# Variants of a minibinder against a bacterial ATPase

Target, a bacterial ATPase or one domain of it: MKINRLQFSIDIKAGKTEIWQALWNERSYRDWAGVFLDGSYAITDDWKEGSKVLFLSPDQNGIYSIIKKHIPNKIMMFEHQGNVVKGKEQPIDDETKKWSGTTELYTLTEGTGYNILTVDIDVLDEHLHFMKNTFPKALERIKNNCR

Starting minibinder, 73 residues: RELNEYLLRLRFVAIKAEAKAEDGGEVEPSVKVSDDGSELELNVTFKNLSPEQIAKYVAMVIQAVRRALGLDD

Predicted complex (target, then binder):
């Protein structure tokens, strides 16, 4: 099993606050996350550092993660922990240990006349094709939501 | 036509968890798709399961693959 670090970026002619809201507001999140799987959503008490986030499908299957860093309008970093099955967090077993601790990082930086949204994400070999084909579409959806 | 590997992963994890919890057995599915998408190889290993339990999990694995391919069910 091999983990690869991928990077995706998109230029967005919108303010940083607008882009951040398009990423993490519940309705906007459901829209762009739905590109990966229709009906995707997130559950968290808040979006603060140290808080747990469940990233779920409509069947309540998904993963649970910890927010490792959050600087509003600039940085959001998740550290993935384990699986959720039917709404229940699963133990970090030997299979889960192969990917537990992987990260997903969203960074917003300034360009000339636009802001740059960059995603750095750890991806397992078996998911590379899907992520390479799908993440750019999700970024386009985020951009379109800022218009 | 394109396999949703993310959905497939989620459903495979759920199937493996159910086999362990409900029947004390192991179900280990894997999928390989060719670069041009024309070929799909599905392999499943079953351990510590009766023939009737294997039939149940075969059906669940096939349903997961069908849904990941965008088919109903």
């Amino acid at each position: 099993m091999k983990i690869n670090r991928l990077q995706f970026s998109i230029d967005i002619k919108a303010g940083k606050t607008e882009i951040w809201q398009a990423l993490w507001n519940e309705r906007s999140y459901r829209d762009w996350a739905g590109v990966f799987l229709d009906g995707s959503y997130a559950i968290t008490d808040d979006w603060k550092e140290g808080s747990k986030v469940l990233f779920l499908s409509p069947d309540q299957n998904g993963i649970y993660s910890i927010i490792k860093k959050h600087i509003p309008n600039k940085i959001m970093m998740f550290e993935h922990q384990g699986n959720v099955v039917k709404g229940k967090e699963q133990p970090i077993d030997d299979e889960t240990k192969k990917w537990s601790g992987t990260t997903e990082l969203y960074t917003l930086t300034e360009g000339t006349g636009y802001n740059i949204l960059t995603v750095d994400i750890d991806v397992l070999d078996e998911h590379l094709h899907f992520m390479k084909n799908t993440f750019p579409k999700a970024l386009e959806r985020i951009k379109n939501n800022c218009r | 036509r394109e396999l949703n590997e993310y959905l497939l992963r989620l459903r495979f994890v759920a199937i493996k968890a159910e086999a362990k919890a409900e029947d004390g057995g192991e179900v280990e599915p894997s999928v390989k798709v060719s670069d041009d998408g024309s070929e799909l190889e599905l392999n499943v290993t079953f351990k510590n399961l009766s023939p009737e339990q294997i039939a149940k999990y075969v059906a669940m694995v096939i349903q997961a693959v069908r849904r990941a391919l965008g088919l109903d069910d």

The target site includes a helical stretch carrying Glu126, His127, His129, Phe130 and Asn133, the hydrophobic residues Phe36, Leu37 and Ile63, and a more polar surface running from Asn61 past Asn83 and Val85 to Asp93. All structures and binding effects described here are computed, and none is measured. Each variant is made from the working design, the best binder so far.

1. The binder's tyrosine 6 goes to leucine in the first helix, and arginine 67 to tyrosine in the second. The starting design has no reliable placement on the target, so neither old residue has assignable contacts. If we introduce both changes, we see looser predicted binding. The variant cannot be placed either, leaving no contacts to explain the drop.

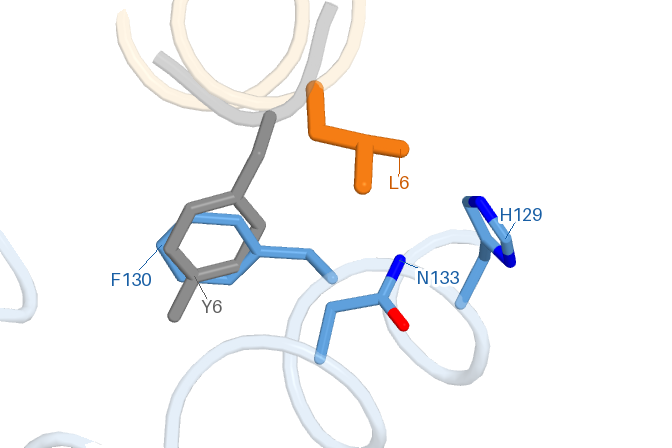
Tyrosine 6 to leucine, with the old binder laid onto the new pose, the old side chain gray, the new one orange, and target His129, Phe130 and Asn133 blue. Throughout, dashed lines are the polar contacts of just the one model drawn; the text goes by what most predictions agree on, which may be fewer bonds.

2. The binder is modified through tyrosine 6 to leucine alone, and its predicted affinity holds about steady. Its position remains uncertain, and the change is not kept. By comparison, the previous loss probably involves the change at position 67.

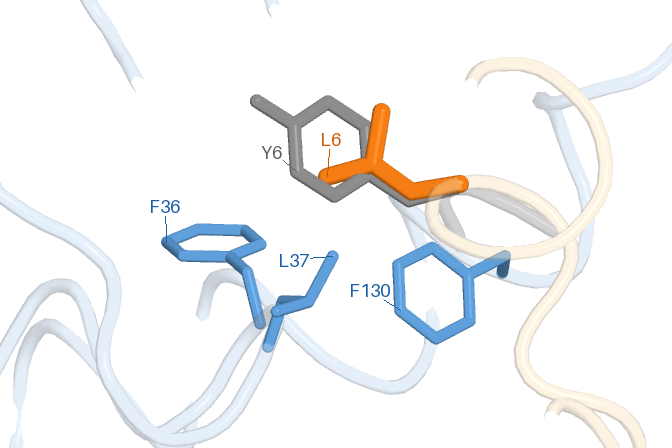
Tyrosine 6 to leucine, with target Phe36, Leu37 and Phe130.

3. Leucine 10 to alanine shortens a first-helix side chain whose partners are likewise unresolved. Modelled with the target, this variant is seemingly a weaker binder. It may lose useful hydrophobic surface, but there is no dependable complex to confirm that.

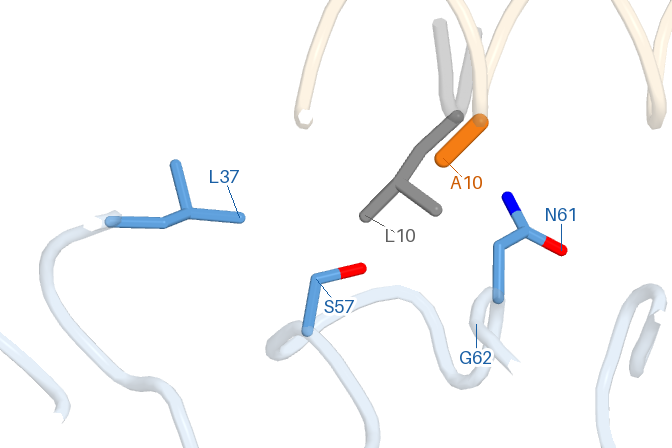
Leucine 10 to alanine, with target Leu37, Ser57, Asn61 and Gly62.

4. Tyrosine 6 goes to tryptophan and, in the first strand, valine 31 to phenylalanine. Against the still unplaced starting design, predicted affinity increases greatly, and this becomes the working design. The binder now sits in a defined position, with Trp6 against target Leu37, Ile63 and Phe130, and Phe31 grazing target Glu126. The broad indole plausibly anchors it on that hydrophobic patch, though this variant cannot divide the credit between the changes.

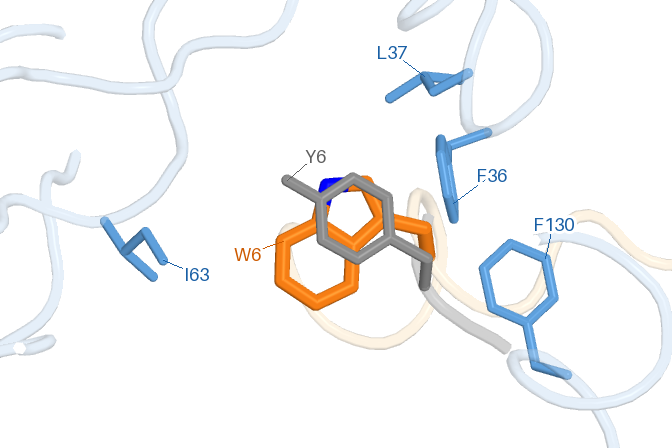
Tyrosine 6 to tryptophan, with target Phe36, Leu37, Ile63 and Phe130.

5. Arginine 9 to serine replaces a first-helix residue that hydrogen-bonds to target Asn83 and rests against His127. The prediction flags it as probably tighter than the working design, and it is carried forward. Ser9 stays against target His127 and hydrogen-bonds to both it and Glu126. Binder Glu5 and Trp6 also gain contact with His127, and Glu5 bonds to the backbone of target Phe130. A short polar side chain seems to let the helix settle closer.

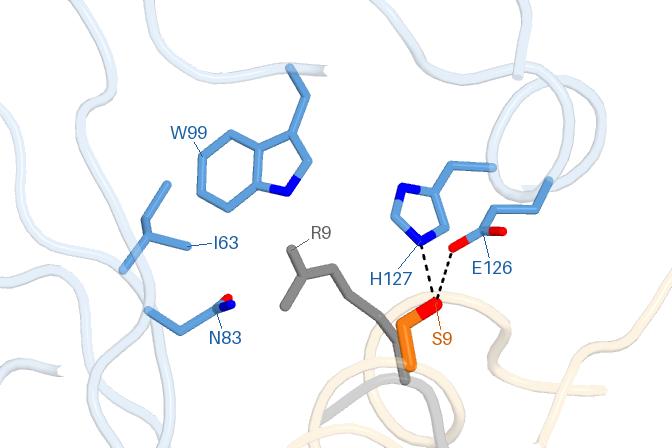
Arginine 9 to serine, with target Ile63, Asn83, Trp99, Glu126 and His127.

6. Glutamate 18, further along the helix, only brushes target Lys86. If we change it to aspartate, we see looser predicted binding. Asp18 forms a salt bridge with Lys86, but binder Ala17 loses its contact with target Val85. The charge pair may not repay the lost packing, and aspartate also suits helices less well.

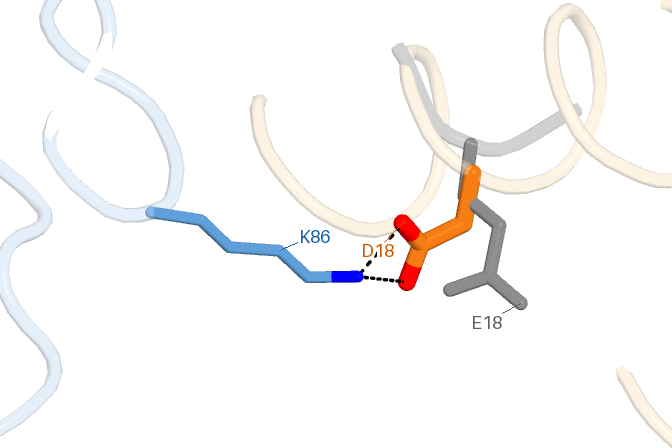
Glutamate 18 to aspartate, with target Lys86.

7. The binder is modified through alanine 17 to arginine, where the helix meets target Val85, and its predicted affinity falls sharply. The complex is no longer modelled with confidence. A long, charged side chain is probably a poor match for this small hydrophobic contact.

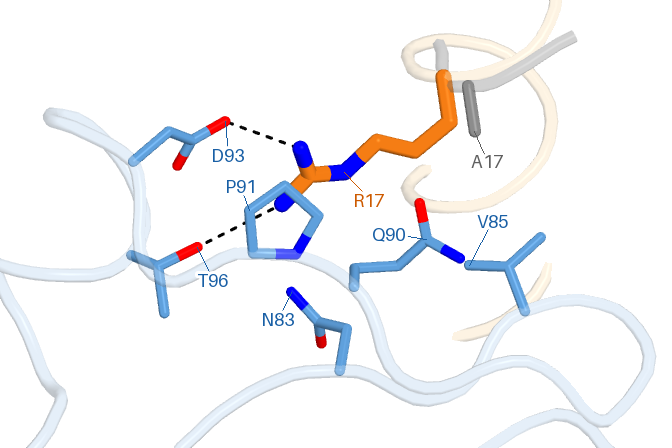
Alanine 17 to arginine, with target Asn83, Val85, Gln90 and Asp93.

8. Glutamate 5 to serine alters the start of the first helix, where the glutamate touches target His127 and Phe130 and bonds to the latter's backbone. Predicted affinity increases greatly, and this becomes the working design. Ser5 lies against target His127 and hydrogen-bonds to it and to the backbone of Glu126. These close-range bonds apparently outweigh the packing that binder Trp6 and Ser9 lose against His127. Removing a negative charge near target Glu126 may also help.

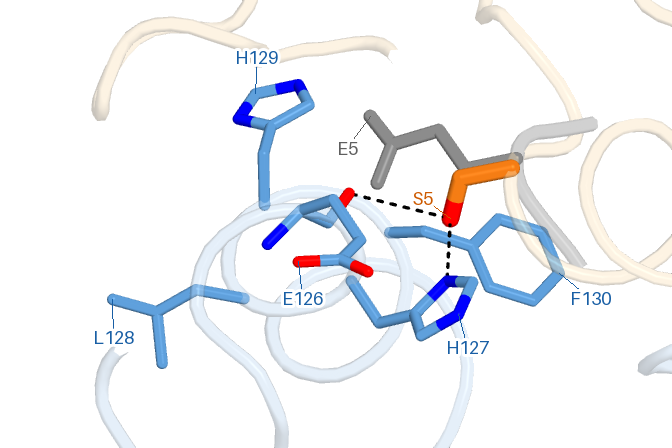
Glutamate 5 to serine, with target Glu126 through Phe130.

9. Alanine 17 goes to histidine and phenylalanine 31 to valine, at contacts with target Val85 and Glu126 respectively. The modelled variant is seemingly a weaker binder. His17 still meets Val85, but Val31 scarcely reaches Glu126, and binder Ser9 loses its hydrogen bond to target His127. The contacts point toward position 31, although neither change is isolated here.

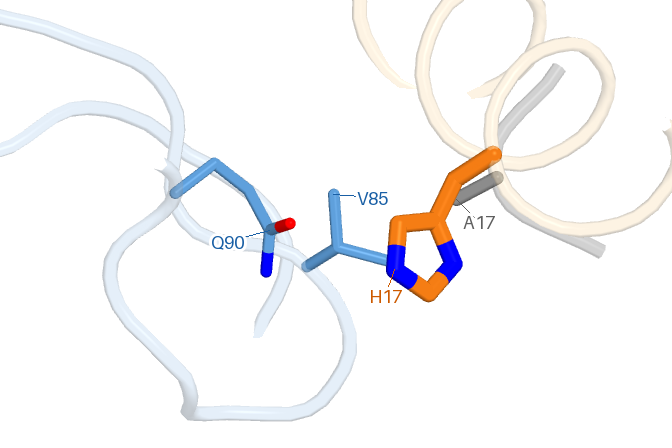
Alanine 17 to histidine, with target Val85 and Gln90.

10. Proline 29 to alanine changes a first-strand residue with no lasting contact to the target. Relative to the working design, predicted affinity decreases steeply, and the binder's placement becomes uncertain. No direct contact explains this, but proline restricts the backbone and may hold the binder in a suitable shape.

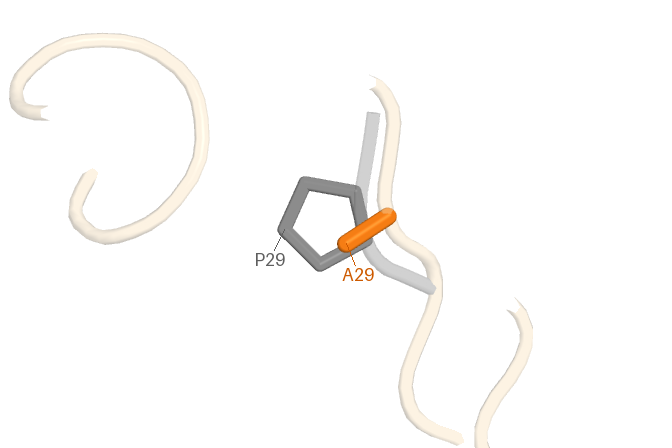
Proline 29 to alanine, with the variant laid onto the earlier design's pose and no target residue near enough to draw.

11. Aspartate 36 to asparagine removes a charge from a binder loop that lightly touches target His129. The prediction flags it as probably indistinguishable from the working design, and it is not kept. Asn36 makes the same faint contact, while binder Ser9 loses its bond to target His127. The charge here appears to matter little.

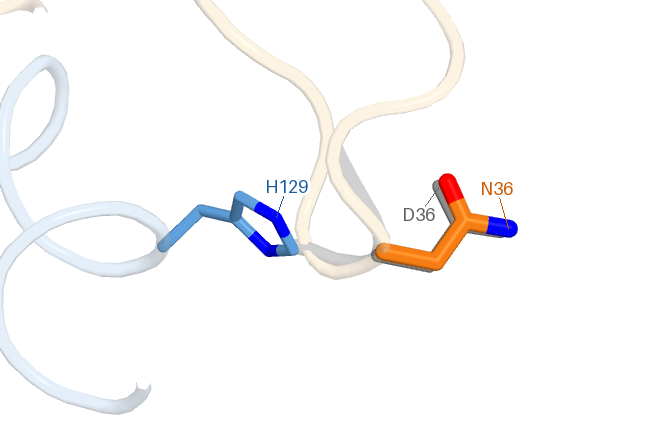
Aspartate 36 to asparagine, with target His129.

12. Asparagine 4 and serine 5 both go to tyrosine. Asn4 bonds to the backbone of target Phe36 and lies against Phe130, while Ser5 bonds to target His127 and the Glu126 backbone. If we introduce the pair, we see much looser predicted binding. No trustworthy placement remains, suggesting that bulky rings cannot stand in for both compact hydrogen-bonding residues, though either change could be responsible.

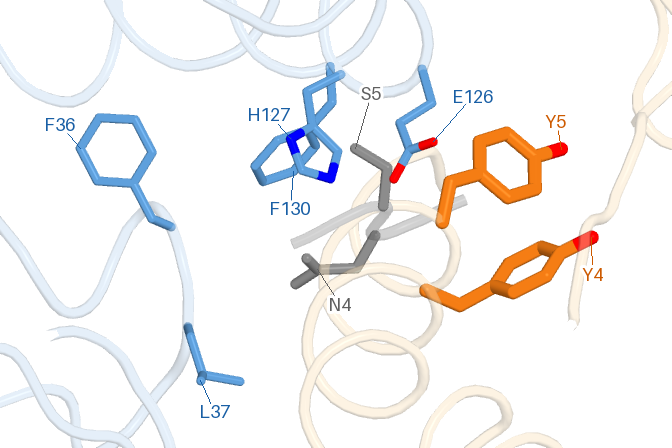
Asparagine 4 and serine 5 to tyrosine, with target Phe36, Leu37, Glu126, His127 and Phe130.

13. The binder is modified through asparagine 4 to methionine alone, at the same loop contact with target Phe36 and Phe130, and its predicted affinity falls sharply. The complex is again unresolved. Methionine offers hydrophobic surface but lacks asparagine's amide, so the bond to the target backbone is probably important.

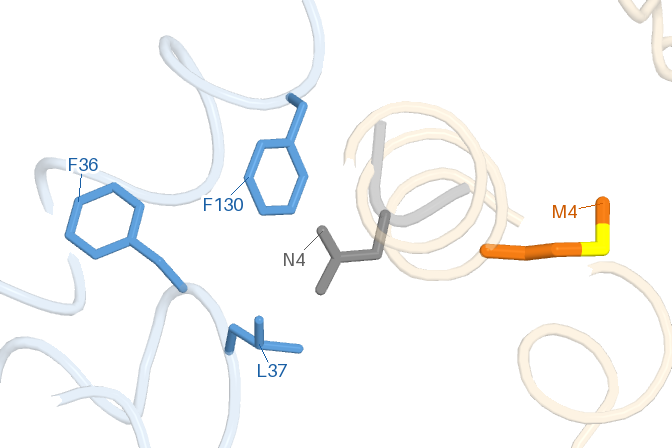
Asparagine 4 to methionine, with target Phe36, Leu37 and Phe130.

14. Aspartate 35 to alanine changes a loop residue whose own backbone hydrogen-bonds to target His129. Modelled in complex, the variant is seemingly a much weaker binder. That bond survives and binder Glu2 gains contact with target Asn133, so the contacts do not explain the loss. The aspartate side chain may stabilize the binder's loop.

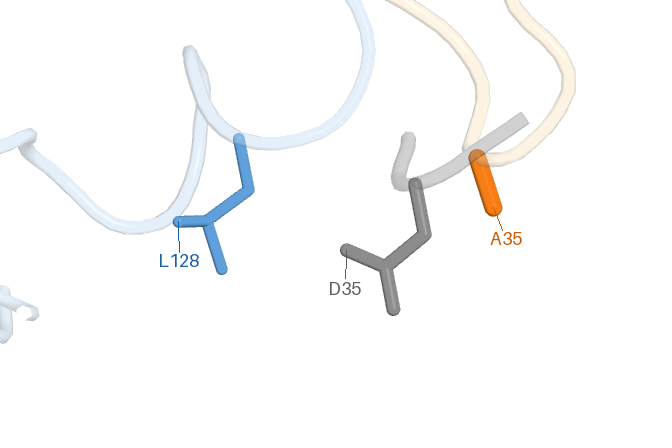
Aspartate 35 to alanine, with target Leu128.

15. Glutamate 2 goes to methionine and alanine 14 to glycine. The loop glutamate touches and hydrogen-bonds to target His129, while the helical alanine skims target Asn61 and Val85. Predicted affinity is roughly maintained, and the working design stays. Met2 spreads over target His129, Phe130 and Asn133 without the hydrogen bond, and Gly14 has no consistent partner. The changes may each be neutral, or they may cancel.

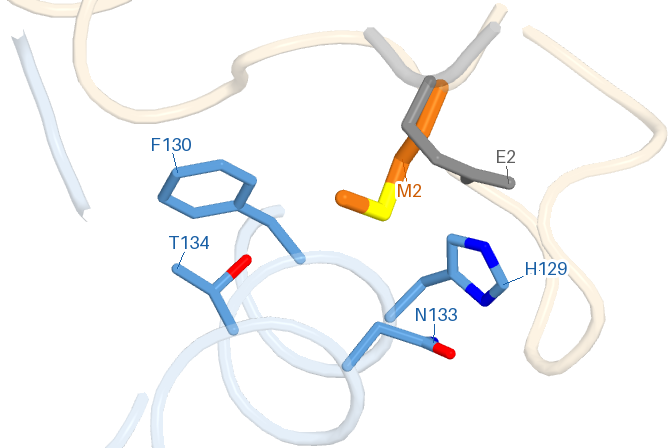
Glutamate 2 to methionine, with target His129, Phe130, Asn133 and Thr134.

16. In the first strand, glutamate 28 goes to lysine and phenylalanine 31 to asparagine. Glu28 sits near the like charge of target Glu95, and Phe31 rests on target Glu126. The prediction flags the pair as probably far looser than the working design, with no secure placement. Reversing the charge might relieve repulsion, but any benefit cannot be separated from the loss of the aromatic ring.

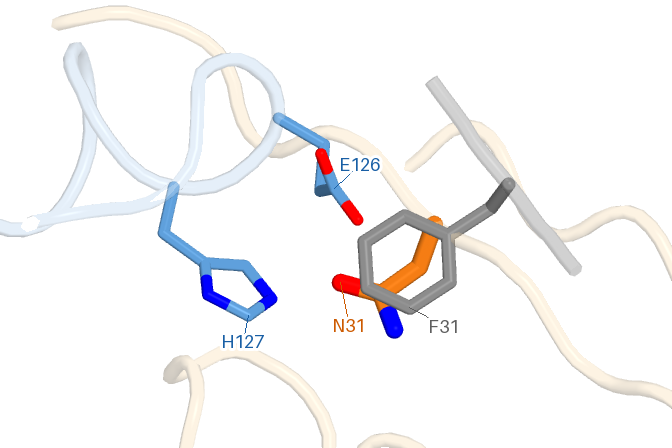
Phenylalanine 31 to asparagine, with target Glu126 and His127.

17. Phenylalanine 31 to valine, made alone, removes the ring lying against target Glu126. If we introduce it, we see looser predicted binding. Val31 hardly reaches Glu126, binder Ser9 loses its bond to target His127, and binder Lys16 loses its salt bridge to target Asp93. The ring appears to steady the wider interface, and its removal could account for the result of variant 9.

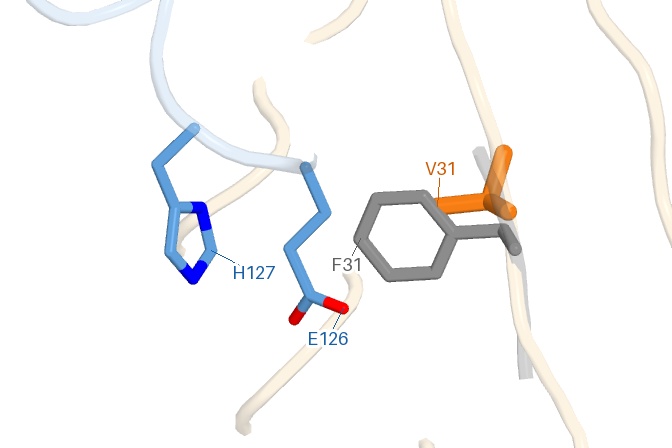
Phenylalanine 31 to valine, with target Glu126 and His127.

The best design is variant 8, which carries glutamate 5 to serine, tyrosine 6 to tryptophan, arginine 9 to serine and valine 31 to phenylalanine. Its interface is modelled with confidence, and it is predicted to bind far better than the start.

Its sequence: RELNSWLLSLRFVAIKAEAKAEDGGEVEPSFKVSDDGSELELNVTFKNLSPEQIAKYVAMVIQAVRRALGLDD

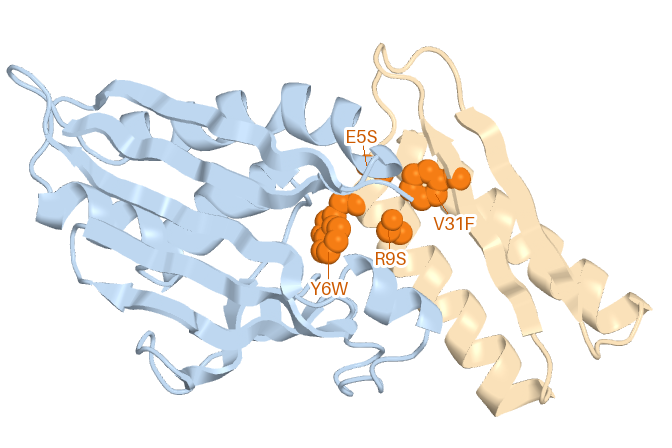
The whole final complex, with the target pale blue, the binder pale orange and the side chains that differ from the start as orange spheres.

The predictions favor an interface carried by the binder's first helix and the loop before it. A large aromatic at position 6 covers target Leu37, Ile63 and Phe130, though tryptophan is never tested alone. Compact polar residues surround it: asparagine at 4 for the backbone of target Phe36, and serines at 5 and 9 for the target's Glu126 and His127 region. Further along, the favored design keeps Leu10 against target Asn61 and Gly62, Lys16 paired with target Asp93, and a small Ala17 against target Val85. From the strand, it supplies an aromatic ring at 31 for target Glu126.

The predictions disfavor methionine at binder position 4, paired tyrosines at 4 and 5, long charged side chains at 5, 9 or 17, and shortening the residues at 10, 18 or 31. They also favor keeping the binder's Pro29 and Asp35, whose side chains probably serve its own shape.